Side-chain changes in a minibinder against a SpoVT-AbrB domain-containing protein

The binder covers a patch of strands and neighbouring loops on a SpoVT-AbrB domain-containing protein from Eubacteriales, where nonpolar and charged side chains lie close together. All structures here are models, and every effect on binding comes from a calculation on the interface, with nothing measured in the laboratory.

Target sequence: MPQMNKGGKFIFGKSLIRTDGTLRIPPQAMEEYHIADEGKVYLFTGSKITGGFCVTRKGLLHPSKLGHILDDTPPLLDYSAGSGEFIKYKGRSYCWVEISQEGQILLTKKMMDFLKVRPGMELLSIRSSDIAFTMGAKGPLLEKAENYDGEIPLF

Starting binder, 79 residues: SKEEEIKSFIKKSEETIKKIRKIDPEGKSKKFARLVKRFEKAKKGATVSEQSILYLEKVVILLQVAEEELKEEKKEANQ

Co-folded model of the target and the binder:
Amino acid sequence: MPQMNKGGKFIFGKSLIRTDGTLRIPPQAMEEYHIADEGKVYLFTGSKITGGFCVTRKGLLHPSKLGHILDDTPPLLDYSAGSGEFIKYKGRSYCWVEISQEGQILLTKKMMDFLKVRPGMELLSIRSSDIAFTMGAKGPLLEKAENYDGEIPLF
Amino acid sequence: SKEEEIKSFIKKSEETIKKIRKIDPEGKSKKFARLVKRFEKAKKGATVSEQSILYLEKVVILLQVAEEELKEEKKEANQ
Repeated sequence: MPQMNKGGKFIFGKSLIRTDGTLRIPPQAMEEYHIADEGKVYLFTGSKITGGFCVTRKGLLHPSKLGHILDDTPPLLDYSAGSGEFIKYKGRSYCWVEISQEGQILLTKKMMDFLKVRPGMELLSIRSSDIAFTMGAKGPLLEKAENYDGEIPLF
Repeated sequence: SKEEEIKSFIKKSEETIKKIRKIDPEGKSKKFARLVKRFEKAKKGATVSEQSILYLEKVVILLQVAEEELKEEKKEANQ
């Protein structure tokens, strides 16, 4: 079941939402997307199937075919919006947050309420595309992963 | 230190389990029974590592949620 790293895998691992709202992005997702390189990431609302949220960064998103998202939301493009404040754009909501070099982000209480996640949840990190990965809070892949004790690394 | 965190989470889990057993002395909750099994596995396998800390922290959170749910059920039954 678990698929790991670029060697043919699309599941990077699981991340625990800690009591203080912090979580760590799996190292393999950090490596594949260079997700900590800019010190900031964009989070956006996940699909109806996976819930949770997706993660990207400016250097991946802006030059992509989806770069219009940032062009049409200048406060996200220049990070002048408040960190963790969601802006709705064409059916999804986007925010930015800081990310540490070790891949740690903080989900504030407001963010967790908006994303419908809570401390104690294990989010499943899944390759979504060449520009973003998912931190899934529900769905068939997460349910299958939860039945495999010890096979998917937890961060 | 990691050692102190592990000891703290184990202690908190054991305290919460005792509270739940006072609320549910007949042991009817399958959810609670699974949580106790999960706790004992995490405790037995614990090492001084971030992985053990994460597993124990999750168990504490799940036990605390279970305690609150049982308290609310008992409160409603007494109304």

The starting binder meets the target mainly through helix 3, which lies across target strand residues L16, R18, G120 and E122 and loop residues T19, P119, L154 and F155. Each design is made from and compared with the parent, meaning the best design so far.

The first design combines Y55→E and E57→K in helix 3. Y55 rests against target L154, while E57 lies along target R18, forms a salt bridge with it and hydrogen bonds to T19, including its backbone. Predicted affinity falls sharply, and the binder has no reliable placement. A lysine beside R18 probably turns attraction into repulsion, although the two changes cannot be judged separately.

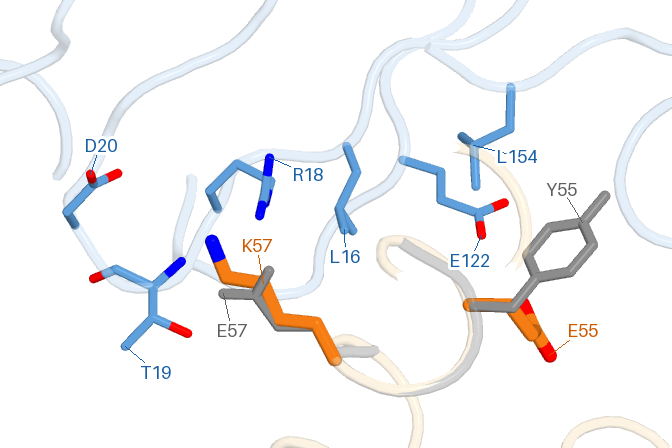
Y55→E and E57→K are overlaid on the parent's pose, with old side chains in gray, new ones in orange and target residues, including R18, T19 and L154, in blue. The close-ups each come from a single predicted structure, whose polar contacts are dashed; the description keeps to bonds found in a majority of the models.

Another pair in helix 3 is L54→Y and I61→S. L54 sits among target L16, R18, L154 and F155, and I61 covers target P119 and G120. The modelled interaction gets much weaker, leaving the pose uncertain. Tyrosine may be too bulky for its site, serine too small and polar, or both.

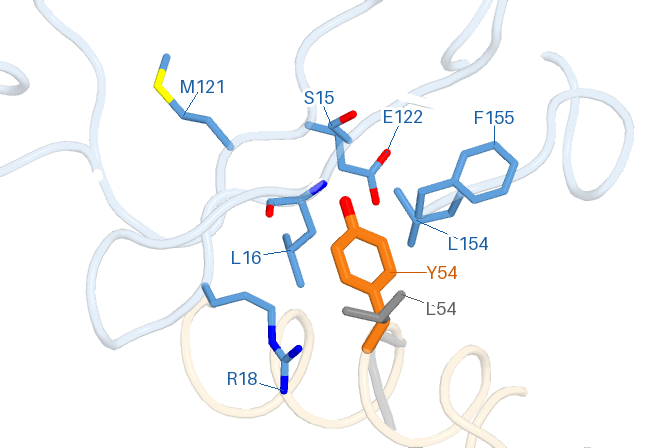
L54→Y is overlaid on the parent's pose near target L16, R18, L154 and F155.

In helix 1, E5→Y replaces a glutamate that only grazes target R18. Predicted affinity decreases. No dependable pose emerges, but a negative charge near the arginine may help even without close contact.

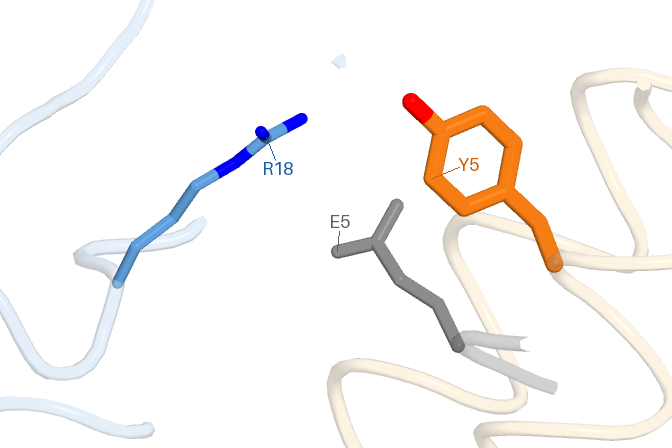
E5→Y is shown beside target R18.

E57→Y puts an aromatic ring in place of the glutamate that pairs with target R18 and hydrogen bonds to T19. The predicted effect is strongly negative, and the new contacts cannot be assigned. Tyrosine, like lysine, lacks the carboxylate that seems to let this position engage both target residues at once.

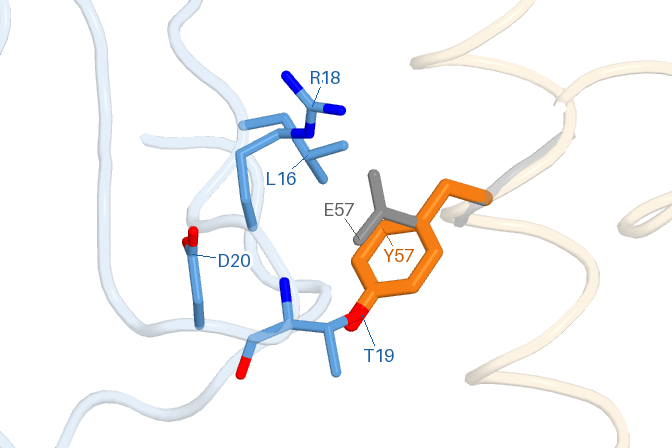
E57→Y is overlaid on the parent's pose with target L16, R18, T19 and D20.

R38→K exchanges one positive residue for another in helix 2, where the arginine brushes target E122. Predicted affinity is about the same, and the parent stays. K38 makes no lasting target contact, and binder Y55 loses its contact with target L154, suggesting that neither interaction contributes much.

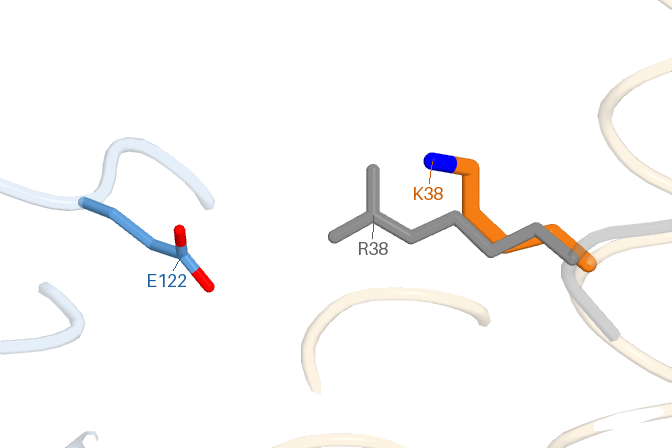
R38→K is shown with target E122.

L54→Q changes only the leucine nestled among target L16, R18, L154 and F155. The modelled interaction gets weaker, with no trustworthy pose. A polar amide is probably a poor match for this largely nonpolar site.

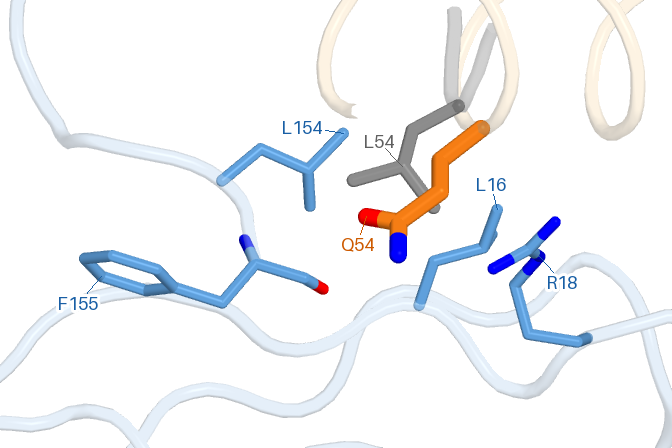
L54→Q is overlaid on the parent's pose among target L16, R18, L154 and F155.

One position along, Y55→K replaces the ring that leans on target L154. Predicted affinity rises, and this design becomes the parent. K55 has no consistent contact with the target, so the contacts do not explain the gain, though the ring appears dispensable.

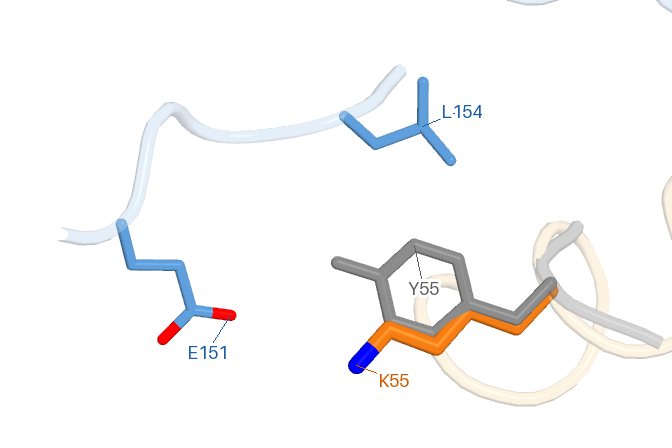
Y55→K is shown with target E151 and L154.

K58→T shortens a helix 3 lysine that lies against target L16 and E122 and forms a salt bridge with the latter. Predicted affinity decreases greatly, and the binder's position becomes unclear. Threonine has neither the reach nor the charge of lysine, and its branching is less suited to a helix; any of these could contribute.

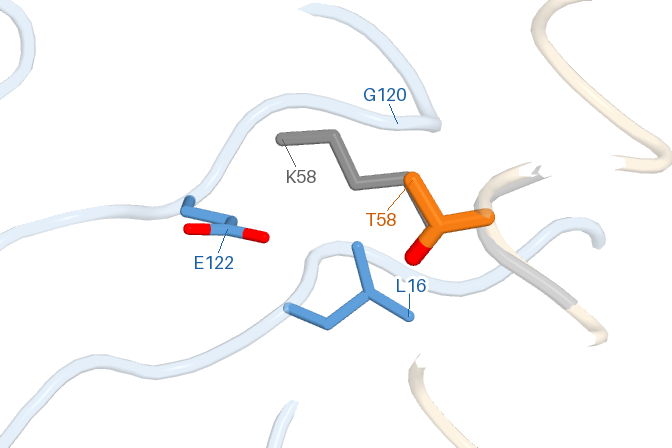
K58→T is overlaid on the parent's pose with target L16, G120 and E122.

I53→W enlarges a helix 3 residue that makes only glancing contact with target R18. The modelled interaction gets far weaker. There is no reliable pose to inspect, but the large indole may crowd the arginine or disturb the binder's own packing.

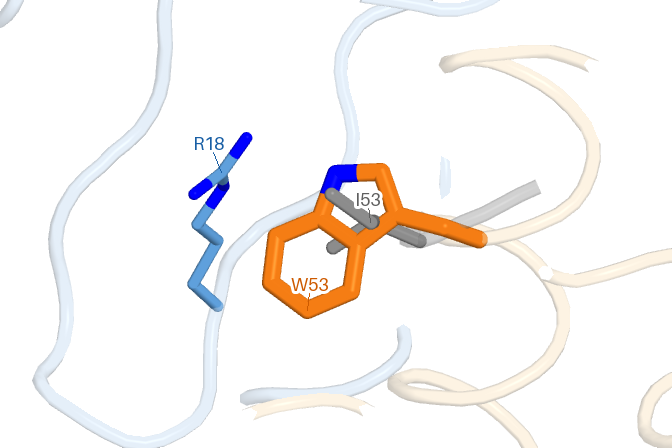
I53→W is shown next to target R18.

The next design pairs A42→N in helix 2 with I53→V. A42 has no regular target contact, and I53 just reaches target R18. The predicted effect is positive, so both changes join K55 in the parent. N42 still makes no stable contact, and V53 grazes R18 as isoleucine does. The contacts offer no explanation, and neither change can take the credit alone.

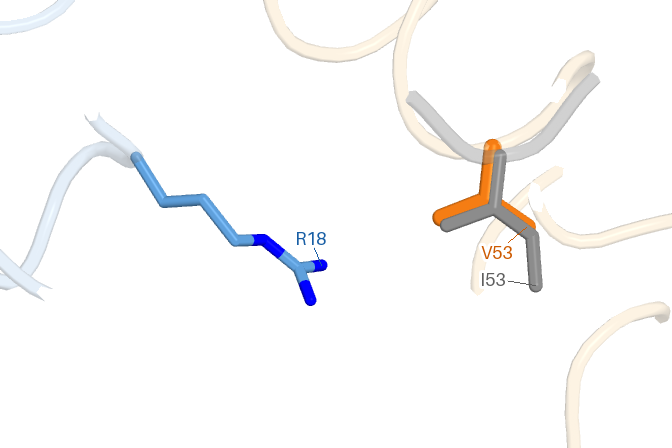
I53→V is shown next to target R18.

Farther along helix 3, V65→Y replaces a valine with no sustained target contact. Predicted affinity increases substantially, and the change is carried forward. Y65 lies against target R118 and hydrogen bonds to the backbone of P119. The longer side chain appears to extend the interface along this loop, offering a ring for packing and a hydroxyl for the backbone.

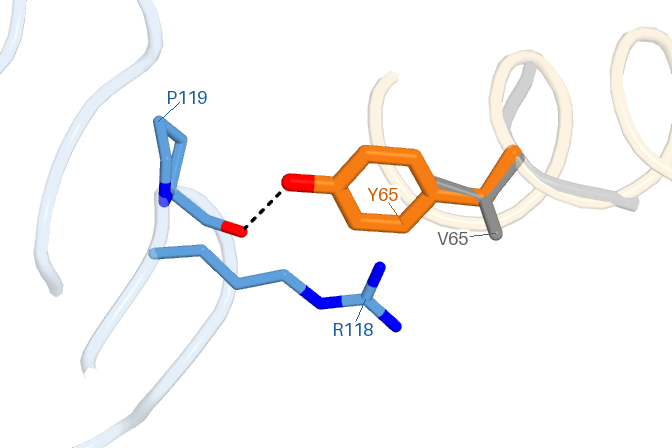
V65→Y is shown with target R118 and P119.

A66→L enlarges the adjacent helix 3 residue, which has no steady partner on the target. The modelled interaction is essentially unchanged, and the parent keeps alanine. Leucine finds no partner either, so its extra nonpolar surface probably goes unused.

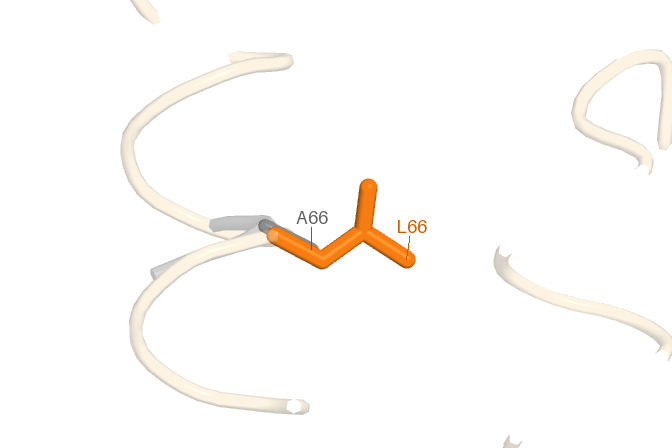
A66→L is shown with no target residue near enough to draw.

Y65→E substitutes an acid for the tyrosine that contacts target R118 and the P119 backbone. Predicted affinity falls, so tyrosine stays. E65 forms a salt bridge with R118. Elsewhere, binder E50 shifts its salt bridge from target R18 to R24, and binder K58 gains a hydrogen bond to the backbone of target G120. These polar contacts apparently do not make up for the tyrosine's packing and hydrogen bond.

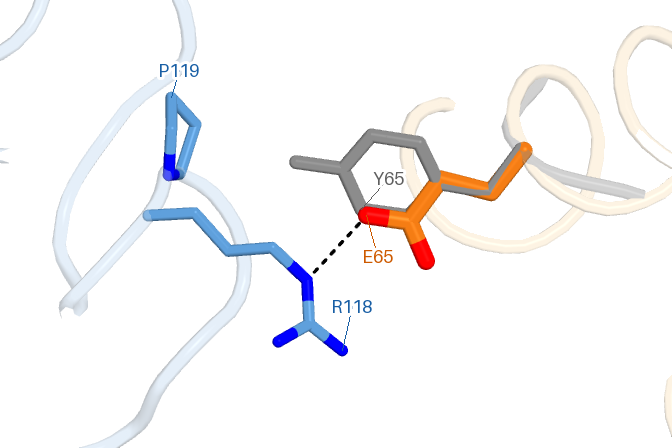
Y65→E is shown with target R118 and P119.

I61→V trims one carbon from the side chain covering target P119 and G120. The predicted effect is negative. V61 keeps G120 but loses P119, while binder E57 gains packing against target T19. The lost contact with the proline ring is the likely cost, which also fits the earlier design containing serine here.

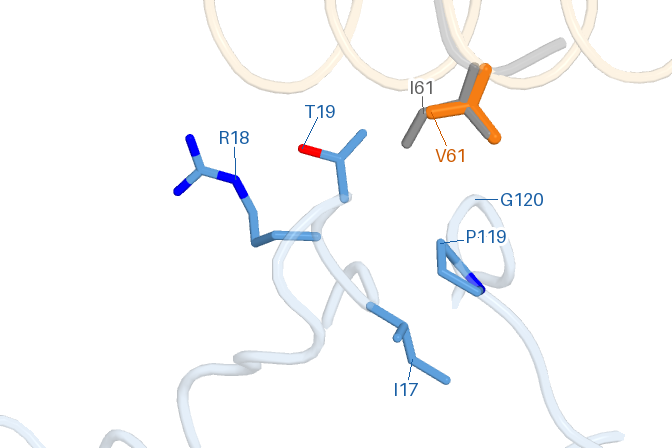
I61→V is shown with target residues including T19, P119 and G120.

L54→I moves the branch point of the side chain that touches target L16, R18, L154 and F155. Predicted affinity falls steeply. I54 retains the three nonpolar partners but loses R18, and a salt bridge that binder E5 makes with R18 in the parent also disappears. Together with the glutamine and tyrosine designs, this suggests that the site needs leucine's shape as well as its hydrophobicity.

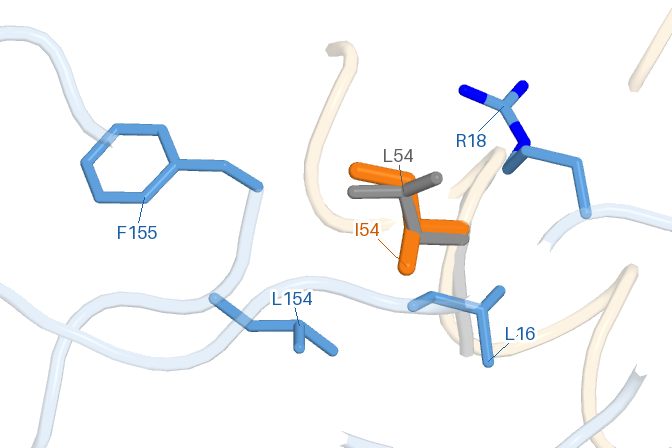
L54→I is shown among target L16, R18, L154 and F155.

L62→E places a charge at a helix 3 position with no persistent target contact. Predicted affinity holds about level, and the change is not kept. E62 likewise fails to engage the target. Binder K58 gains a hydrogen bond to the backbone of target G120, with no evident net benefit.

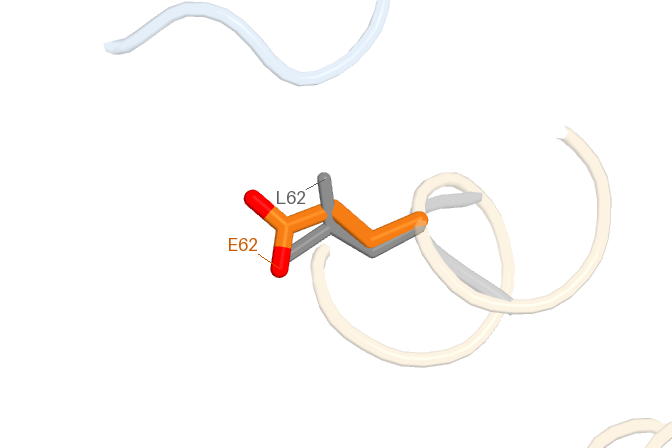
L62→E is shown with no target residue close enough to include.

The best design overall carries A42→N, I53→V, Y55→K and V65→Y. Its modelled interaction is far stronger than that of the starting binder, and its interface is predicted with confidence.

Its sequence: SKEEEIKSFIKKSEETIKKIRKIDPEGKSKKFARLVKRFEKNKKGATVSEQSVLKLEKVVILLQYAEEELKEEKKEANQ

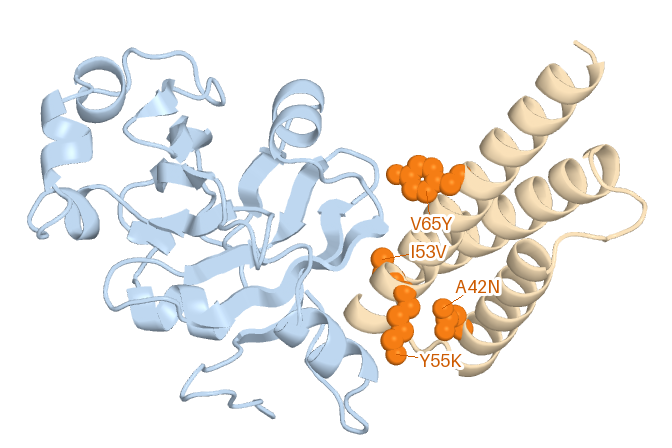
The whole final complex is shown with the target in pale blue, the binder in pale orange and side chains that differ from the start as orange spheres.

The predictions favor a binder that surrounds target R18 with acidic side chains, here E5, E50 and E57, with E57 also hydrogen bonding to target T19. The case for E50 rests on its contacts alone, since no design changes it. Along helix 3, they favor leucine at 54 against target L16, R18, L154 and F155, a long positive side chain at 58 for target E122, isoleucine at 61 over target P119 and G120, and tyrosine at 65 to reach target R118 and the P119 backbone.

Around this core, the models prefer lysine to tyrosine at binder position 55, favor N42 and V53 as a pair, and are indifferent to the changes tried at 38, 62 and 66. They argue against removing the acids at 5 and 57, placing a bulky ring at 53, shortening 58 or 61, trading the ring at 65 for an acid, and replacing leucine at 54, even with its isomer.